Mutating a nanobody against TorD

The target is the chaperone protein TorD from Aeromonas salmonicida: MQEFLATSERRAELYWWFATLFSAELSDKQIAEYDSYDVRSFLKSLSTLDPMRPAVTELNEAIARLLVRDERATALAADFKGLFLADTAVQPYESAHLDASSLGRMQQRLVRLAIDVSAKYPQPVDHLGVELDLMGNLIIRAAEAPSADQREQWLGEQEAVLHGHLLAWFPHFEVACRAADPFGFYGASARLLGVFLTMDANYLSLVKPASSAD

The starting nanobody, numbered sequentially along its chain: QVQLVESGGGLVQAGGSLRLSCAASGLTFSMPPIAWFRRAPGKEREFVAAISTLGGRTYYADSVKGRFTISRDHAKNTVSLQMNSLRPEDTAVYYCAAMENGRFFGAGDEDGYDYWGQGTRVTVSA

Structure prediction before any mutation:
């Protein structure tokens, strides 16, 4: 149980971190945080996981260039706008990479879960940031569940979002983002997220009881 | 609208104890990481303690280690600061603060917190 809680907390923090990166531009103060001991230690701990190490290396190299970039906050904001807000193929919405039913499916899920994201996210609910943040929410619900049956329910919801939403379109978004990112910070971040989503899918397959095999 | 409400402040003699509570309302999802900061008269606001979303990590300022304990009550969705062995220099307005997302980096940096309570006054008499 303690290992499950510690793992759940780390998983949720990763999902929320990526949600922050892809939901809004970073201020100069937020960019400076990447030089902090806390963020450096966090990234170093990820690099101890073999599948993540190459992606963490690429991201650390991009961070090093970002920290010394002229007009770094303005320049990175221009990257964000060009990649995600302008008329471009790298739109961070599920429906932009699959079909219009994607938005409706996310809307129905949020209604069923009684979740209203409109105060936090002005974007449509199939935005990458919303789907990532929802995973963090579902992880915490499983960790705080008062029974094994409720925990299994919330683990099942995580699998449904991860496979039915995020993994259904994120690999296409990752490829497009990496191809279009001139500086490489968002491309490296997308690569790391892709590795994490694959590892998290494997983790979920291992922590669910065999009775969920329908 | 996210609102944080502190309670439990008051007057106490040196050596005494107080327990502060922070309750949140208007959250879209789960309760985020919470920190306590304090501002003494004539001083800048300083970090006191912080706790992660599930409580797996806690941080304390050196000046309060061993005397203060931060904890969360998952059933009540509140965060508490148990303050023991209080000293006159602990006299301050105590604020709880929350990060919008639960990434929990830079726990002692007040600029990383998006929501702030109005504060609760703690006075420790000699």
């Amino acid at each position: 149980m303690q290992e499950f809680l510690a793992t759940s907390e780390r998983r949720a923090e990763l999902y929320w971190w990526f949600a922050t990166l892809f939901s809004a531009e970073l201020s100069d103060k937020q960019i400076a945080e990447y030089d902090s001991y806390d963020v450096r230690s966090f990234l170093k701990s990820l690099s101890t996981l073999d599948p993540m190490r190459p992606a963490v290396t690429e991201l650390n190299e991009a961070i090093a260039r970002l920290l010394v970039r002229d007009e770094r906050a303005t320049a990175l904001a221009a990257d964000f706008k060009g990649l995600f807000l302008a008329d471009t193929a790298v739109q961070p919405y599920e429906s932009a990479h699959l079909d219009a039913s994607s938005l409706g499916r996310m809307q129905q899920r949020l209604v069923r879960l009684a979740i209203d994201v409109s105060a936090k996210y002005p974007q449509p609910v199939d935005h990458l940031g919303v789907e990532l943040d929802l995973m963090g929410n579902l992880i915490i619900r499983a960790a705080e569940a008062p029974s094994a049956d409720q925990r299994e329910q919330w683990l099942g919801e995580q699998e449904a979002v991860l496979h039915g939403h995020l993994l259904a379109w994120f690999p296409h978004f990752e490829v497009a983002c990496r191809a279009a990112d001139p500086f490489g910070f968002y491309g490296a971040s997308a690569r790391l997220l892709g590795v994490f989503l694959t590892m998290d899918a494997n983790y979920l397959s291992l922590v669910k009881p065999a009775s969920s095999a329908d | 609208q996210v609102q944080l409400v502190e309670s439990g402040g008051g007057l106490v003699q040196a050596g005494g104890s107080l327990r502060l509570s922070c309750a949140a309302s208007g959250l879209t999802f789960s309760m985020p990481p919470i920190a306590w900061f304090r501002r003494a008269p004539g001083k800048e606001r300083e970090f006191v303690a912080a706790i992660s979303t599930l409580g797996g990590r806690t941080y304390y300022a050196d000046s309060v280690k061993g005397r203060f304990t931060i904890s969360r009550d998952h059933a009540k969705n509140t965060v508490s600061l148990q303050m023991n062995s209080l000293r006159p220099e602990d006299t301050a307005v105590y604020y709880c603060a929350a990060m919008e997302n639960g990434r929990f980096f830079g726990a002692g940096d007040e600029d990383g917190y998006d929501y702030w309570g109005q504060g609760t006054r703690v006075t420790v008499s000699a």

All structures and binding effects here are predicted by computer rather than measured in a laboratory.

Q: With the starting nanobody as the template, what does N101H in CDR3 do?

A: Predicted binding is about the same, so the template stays. Asn101 hydrogen-bonds to TorD's Thr20 and Lys120. Histidine gives up the Lys120 bond but keeps the Thr20 bond and rests against that residue, possibly an even trade.

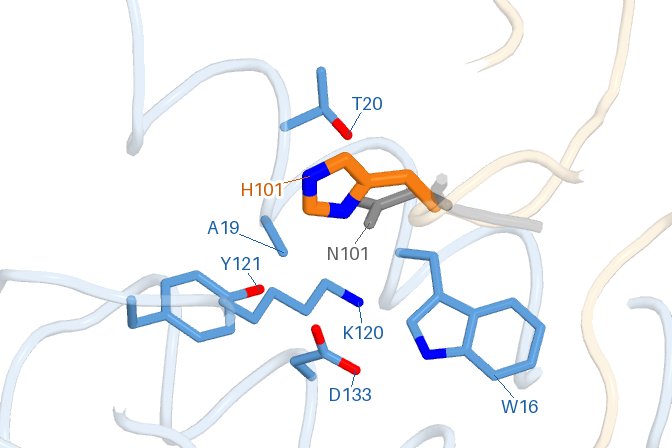
N101H, with the old side chain gray, the new one orange, and TorD residues including Thr20 and Lys120 blue. Only one of the repeated predictions is pictured each time, with dashes for its possible hydrogen bonds; the text counts only contacts that most of the models share.

Q: How does S30L in CDR1 fare?

A: It underperforms in silico and is dropped. Ser30 lies against TorD's Ile140, whereas leucine meets Trp16 and Asn137 instead. The nanobody's Glu100 also loses its backbone hydrogen bond to TorD's Lys120. These losses may outweigh the new packing.

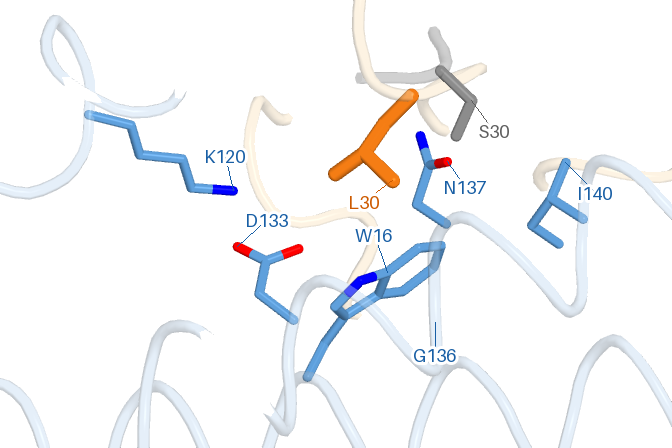
S30L beside TorD's Trp16, Asn137 and Ile140.

Q: What follows from G56T in CDR2?

A: The mutation is predicted to strengthen binding and joins the template. Gly56 only grazes TorD's Glu9. Threonine fits against Leu5, Ala6 and Glu9 on that helix and hydrogen-bonds to Glu9. Its methyl and hydroxyl groups probably suit this partly nonpolar, partly acidic surface.

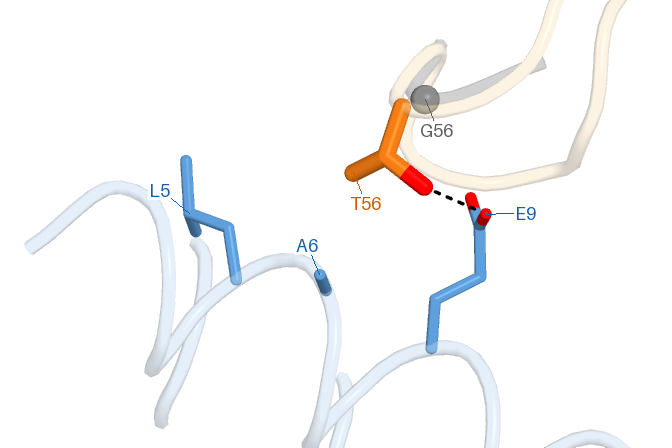
G56T with TorD's Leu5, Ala6 and Glu9.

Q: What happens with N101R in CDR3?

A: This variant outperforms the template in silico and replaces it. Arginine trades asparagine's hydrogen bonds to TorD's Thr20 and Lys120 for packing against Trp16, Lys120 and Asp133, plus a salt bridge to Asp133. The nanobody's Glu100 also pairs with TorD's Lys120. These gains seem to outweigh putting a positive charge near that lysine.

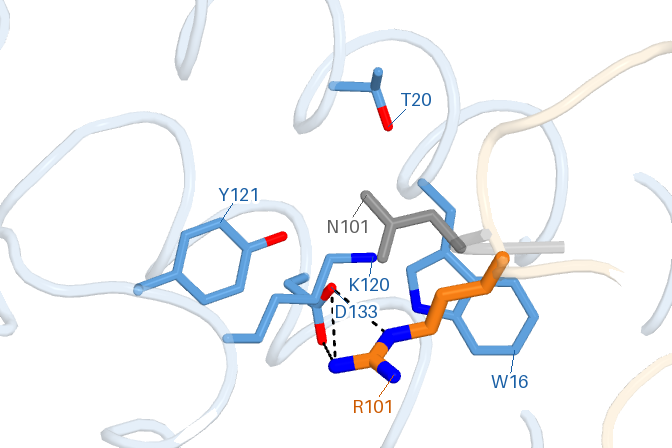
N101R among TorD's Trp16, Lys120 and Asp133.

Q: How does R57K in CDR2 compare?

A: It probably underperforms in silico, so arginine stays. Arg57 forms salt bridges with TorD's Glu9 and Glu13, which lysine scarcely reaches. Since the charge is unchanged, arginine's longer reach and broad guanidinium group may be what matters.

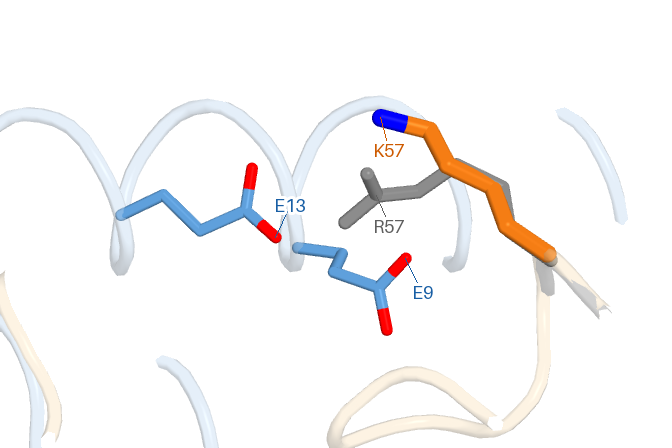
R57K near TorD's Glu9 and Glu13.

Q: What do T28D and M31L in CDR1 do alongside R101N and G112D in CDR3?

A: Together they leave predicted binding about level, and none is kept. Asp112 adds a salt bridge to TorD's Lys29, though near the like-charged Glu33. Asn101 still touches TorD's Trp16 but loses the Asp133 bridge, and the nanobody's Glu100 and Arg103 lose their bridges too. Positions 28 and 31 make little or no contact either way. Gains and losses may cancel.

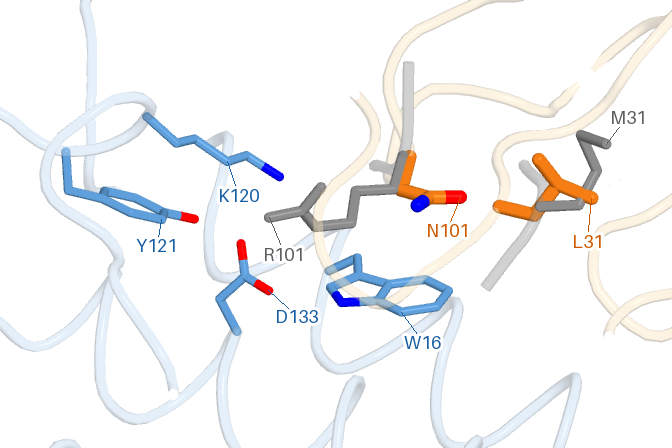
R101N and M31L, with TorD's Trp16, Lys120 and Asp133.

Q: What is the effect of G102P in CDR3?

A: Binding is predicted to weaken, and glycine stays. Gly102 skims TorD's Trp16, Trp17 and Thr20. Proline settles against Trp16, but the nanobody's Arg101 loses its own contact there, and Glu100 loses its salt bridge. Proline's rigid backbone may distort the loop.

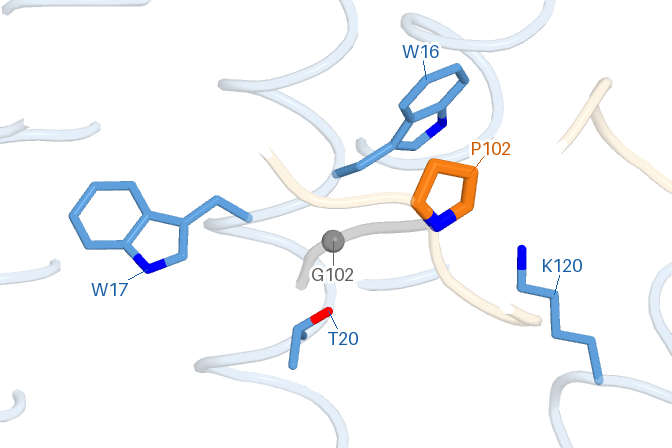
G102P beside TorD's Trp16, Trp17 and Thr20.

Q: How does R103H in CDR3 perform?

A: It underperforms by a wide margin in silico and is discarded. Arg103 forms a salt bridge with TorD's Glu33, while the shorter, mostly neutral histidine leans on Trp17 instead. Losing that charge pair is a likely cause, although the nanobody's Thr56, His74 and Glu100 also lose contacts.

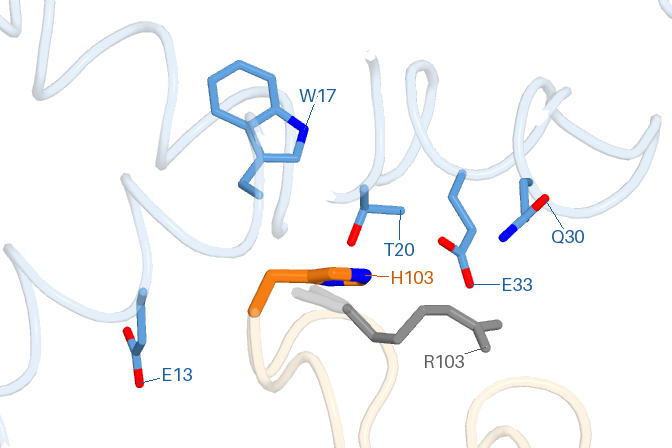
R103H with TorD's Trp17 and Glu33.

Q: What does G106S in CDR3 do?

A: The variant roughly ties in silico, leaving the template unchanged. Glycine's backbone hydrogen-bonds to TorD's Asp38. Serine bonds to and rests against the same residue, apparently replacing like with like.

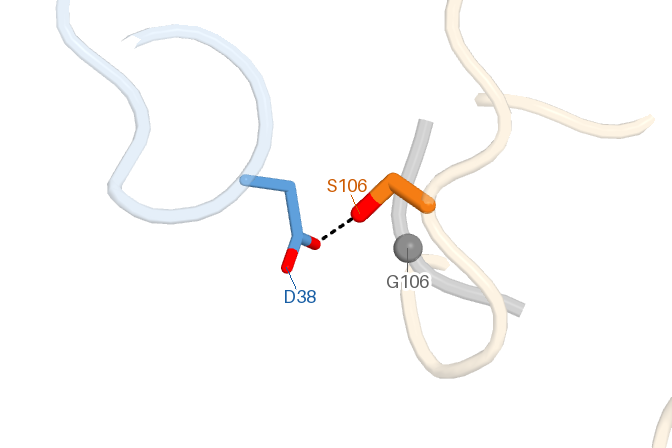
G106S next to TorD's Asp38.

Q: What comes of combining T56N in CDR2 with G102Q, F104Y and D111E in CDR3?

A: The set is predicted to weaken binding greatly and is dropped. Asn56 keeps threonine's partners and adds hydrogen bonds, Gln102 engages TorD's Glu13 and Trp16, and Glu111 gains a salt bridge to TorD's Lys29. Tyr104 exchanges TorD's Trp17 for Glu13, while the nanobody's Leu54, His74 and Glu100 lose contacts. This mixed picture does not explain so large a drop or single out a mutation.

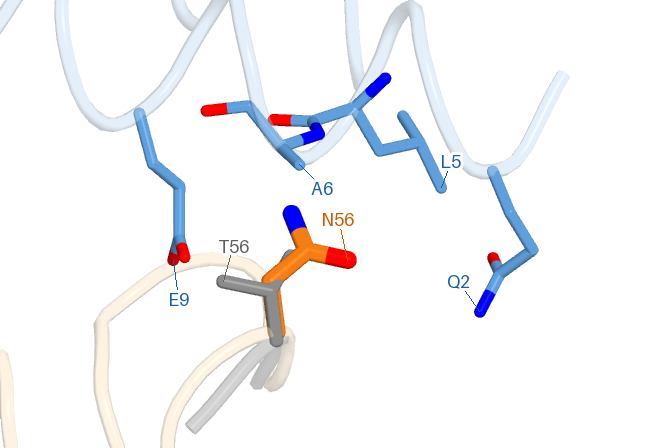
T56N against TorD's Leu5, Ala6 and Glu9.

Q: How does T53V in CDR2 fare with E100L, G102P and D109S in CDR3?

A: The combination probably underperforms in silico, and the template stands. Val53 gains packing against TorD's Glu9 and Trp16, Pro102 meets that same tryptophan, and Ser109 hydrogen-bonds to TorD's Glu33. However, positions 100 and 101 lose their salt bridges to TorD's Lys120 and Asp133. Proline, unfavorable alone, may contribute, but its share is not isolated.

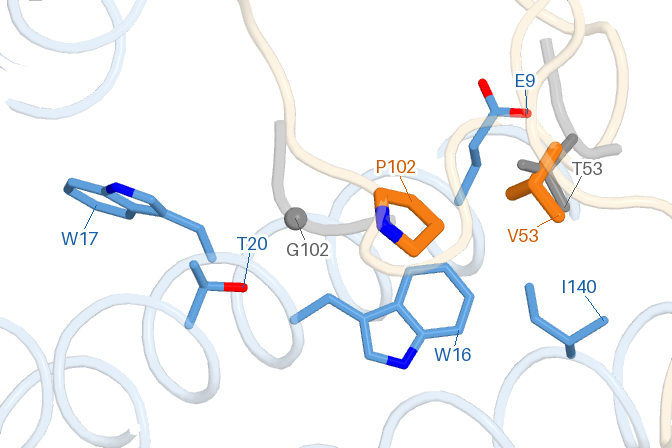
T53V and G102P near TorD's Glu9 and Trp16.

Q: What happens with S30M in CDR1?

A: Predicted binding hardly changes, so serine stays. In this template Ser30 only brushes TorD's Ile140 and Glu144, while methionine lies against Trp16 and Ile140. Its flexible, unbranched chain may fit where leucine does not, yet the added contact brings no clear benefit.

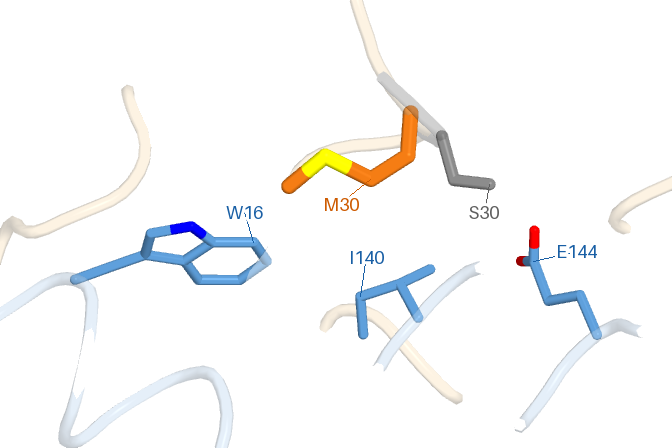
S30M with TorD's Trp16, Ile140 and Glu144.

Q: What does T28D in CDR1 do alongside R101N, D109N and G112D in CDR3?

A: This variant outperforms the template in silico, and all four mutations carry forward. Unlike glycine, Asp112 forms a salt bridge with TorD's Lys29, albeit near Glu33. Asn101 retains TorD's Trp16 but gives up Lys120 and Asp133. Position 28 remains peripheral, and 109 has no steady contact before or after.

The similar variant that tied has M31L instead of D109N and loses the bridge from Arg103 to TorD's Glu33, which survives here. Neutralizing position 109 may ease crowding of negative charge when Asp112 arrives, but no single mutation can be credited.

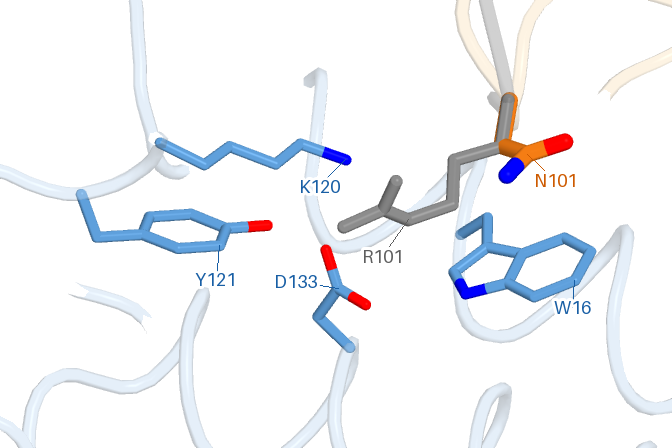
R101N among TorD's Trp16, Lys120 and Asp133.

Q: What does T53V in CDR2 do alone?

A: It is predicted to weaken binding slightly and is not kept. Thr53 rests on TorD's Trp16, whereas valine shifts to Glu9, adding a backbone hydrogen bond. The nanobody's Phe105 loses TorD's Trp17 and Asp38 as its neighbor Phe104 gains packing, a rearrangement that may carry a small cost.

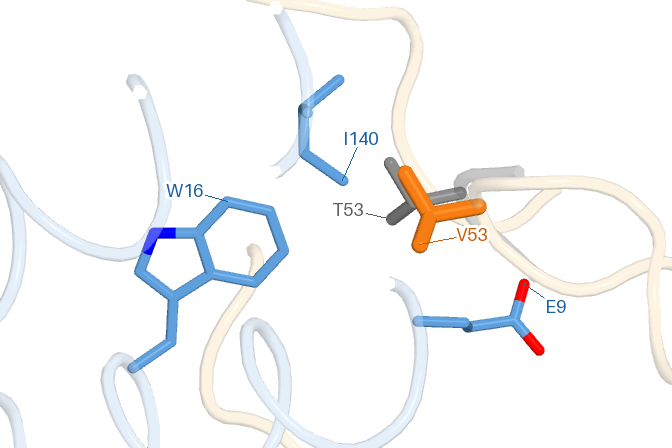
T53V beside TorD's Glu9, Trp16 and Ile140.

Q: How does F105Y in CDR3 compare?

A: Tyrosine underperforms in silico, so phenylalanine stays. Phe105 nestles among TorD's Trp17, Asp38, Val39 and Phe42, but tyrosine only grazes Glu13 and Asp38. This largely nonpolar patch probably accommodates the added hydroxyl poorly.

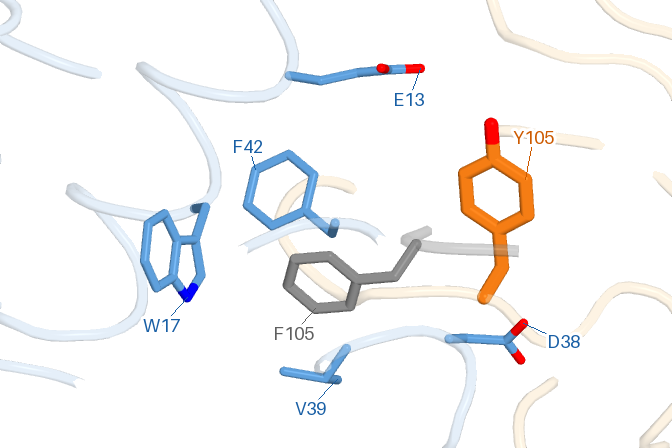
F105Y with TorD's Trp17, Asp38, Val39 and Phe42.

Q: What results from T53V in CDR2 with E100N, G102P and G106L in CDR3?

A: Binding is predicted to weaken, and the template is retained. Val53 adds contact with TorD's Ile140. Asn100, Pro102 and Leu106 firm up faint contacts with TorD's Lys120, Trp16 and Asp38, respectively, but the nanobody's Asn101 comes off that tryptophan. This echoes G102P alone, although the cause cannot be separated here.

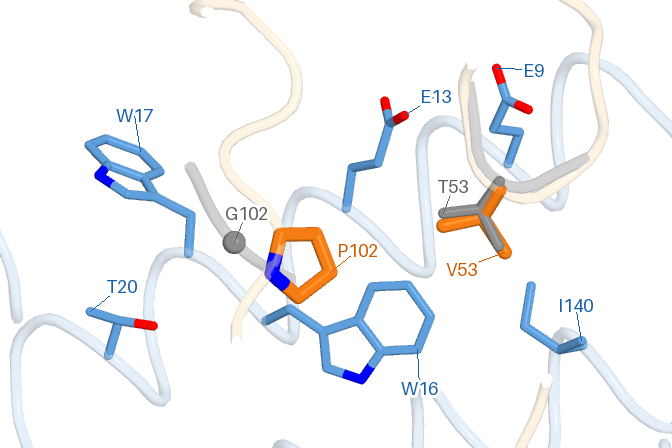
T53V and G102P near TorD's Trp16 and Ile140.

The best design overall carries T28D, G56T, D109N and G112D, with position 101 back to asparagine. It far outperforms the start in silico, and its interface is predicted with confidence.

Its sequence is: QVQLVESGGGLVQAGGSLRLSCAASGLDFSMPPIAWFRRAPGKEREFVAAISTLGTRTYYADSVKGRFTISRDHAKNTVSLQMNSLRPEDTAVYYCAAMENGRFFGAGNEDDYDYWGQGTRVTVSA

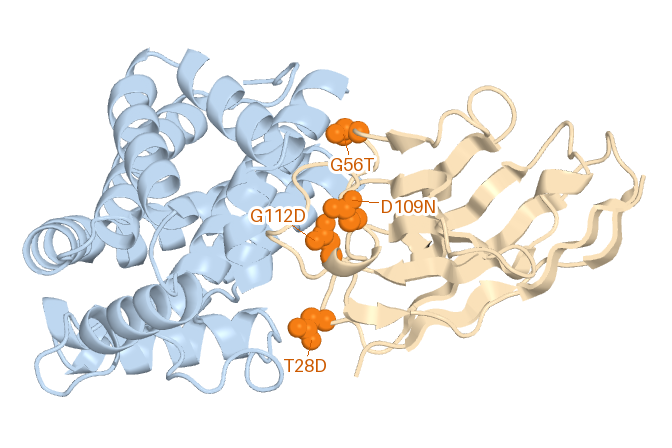
The final complex, with TorD pale blue, the nanobody pale orange, and side chains that differ from the start as orange spheres.

The predictions favor a CDR2 that surrounds TorD's Glu9 with hydrogen bonds, using Ser52, Thr56 and the backbone of Leu54 and Gly55. Threonine at 56, which also packs against the helix, is the one retained mutation shown to help alone. Arginine is probably preferable to lysine at 57, and threonine slightly preferable to valine at 53. Phe29, Leu54 and framework His74 cover TorD's Ile115, Ile140 and Glu144, respectively, though no variant tests them.

In CDR3, the predictions favor a long, positive side chain at 103 for TorD's Glu33, and phenylalanine at 105 for the target's patch of Trp17, Val39 and Phe42. An acid at 112 facing TorD's Lys29, with neutral 109, is favored as part of a combination. Position 101 can meet TorD's Trp16 as arginine or asparagine, depending on the surrounding mutations. The predictions argue against leucine at 30, proline at 102, histidine at 103 and tyrosine at 105, each of which gains contacts somewhere while giving up established ones.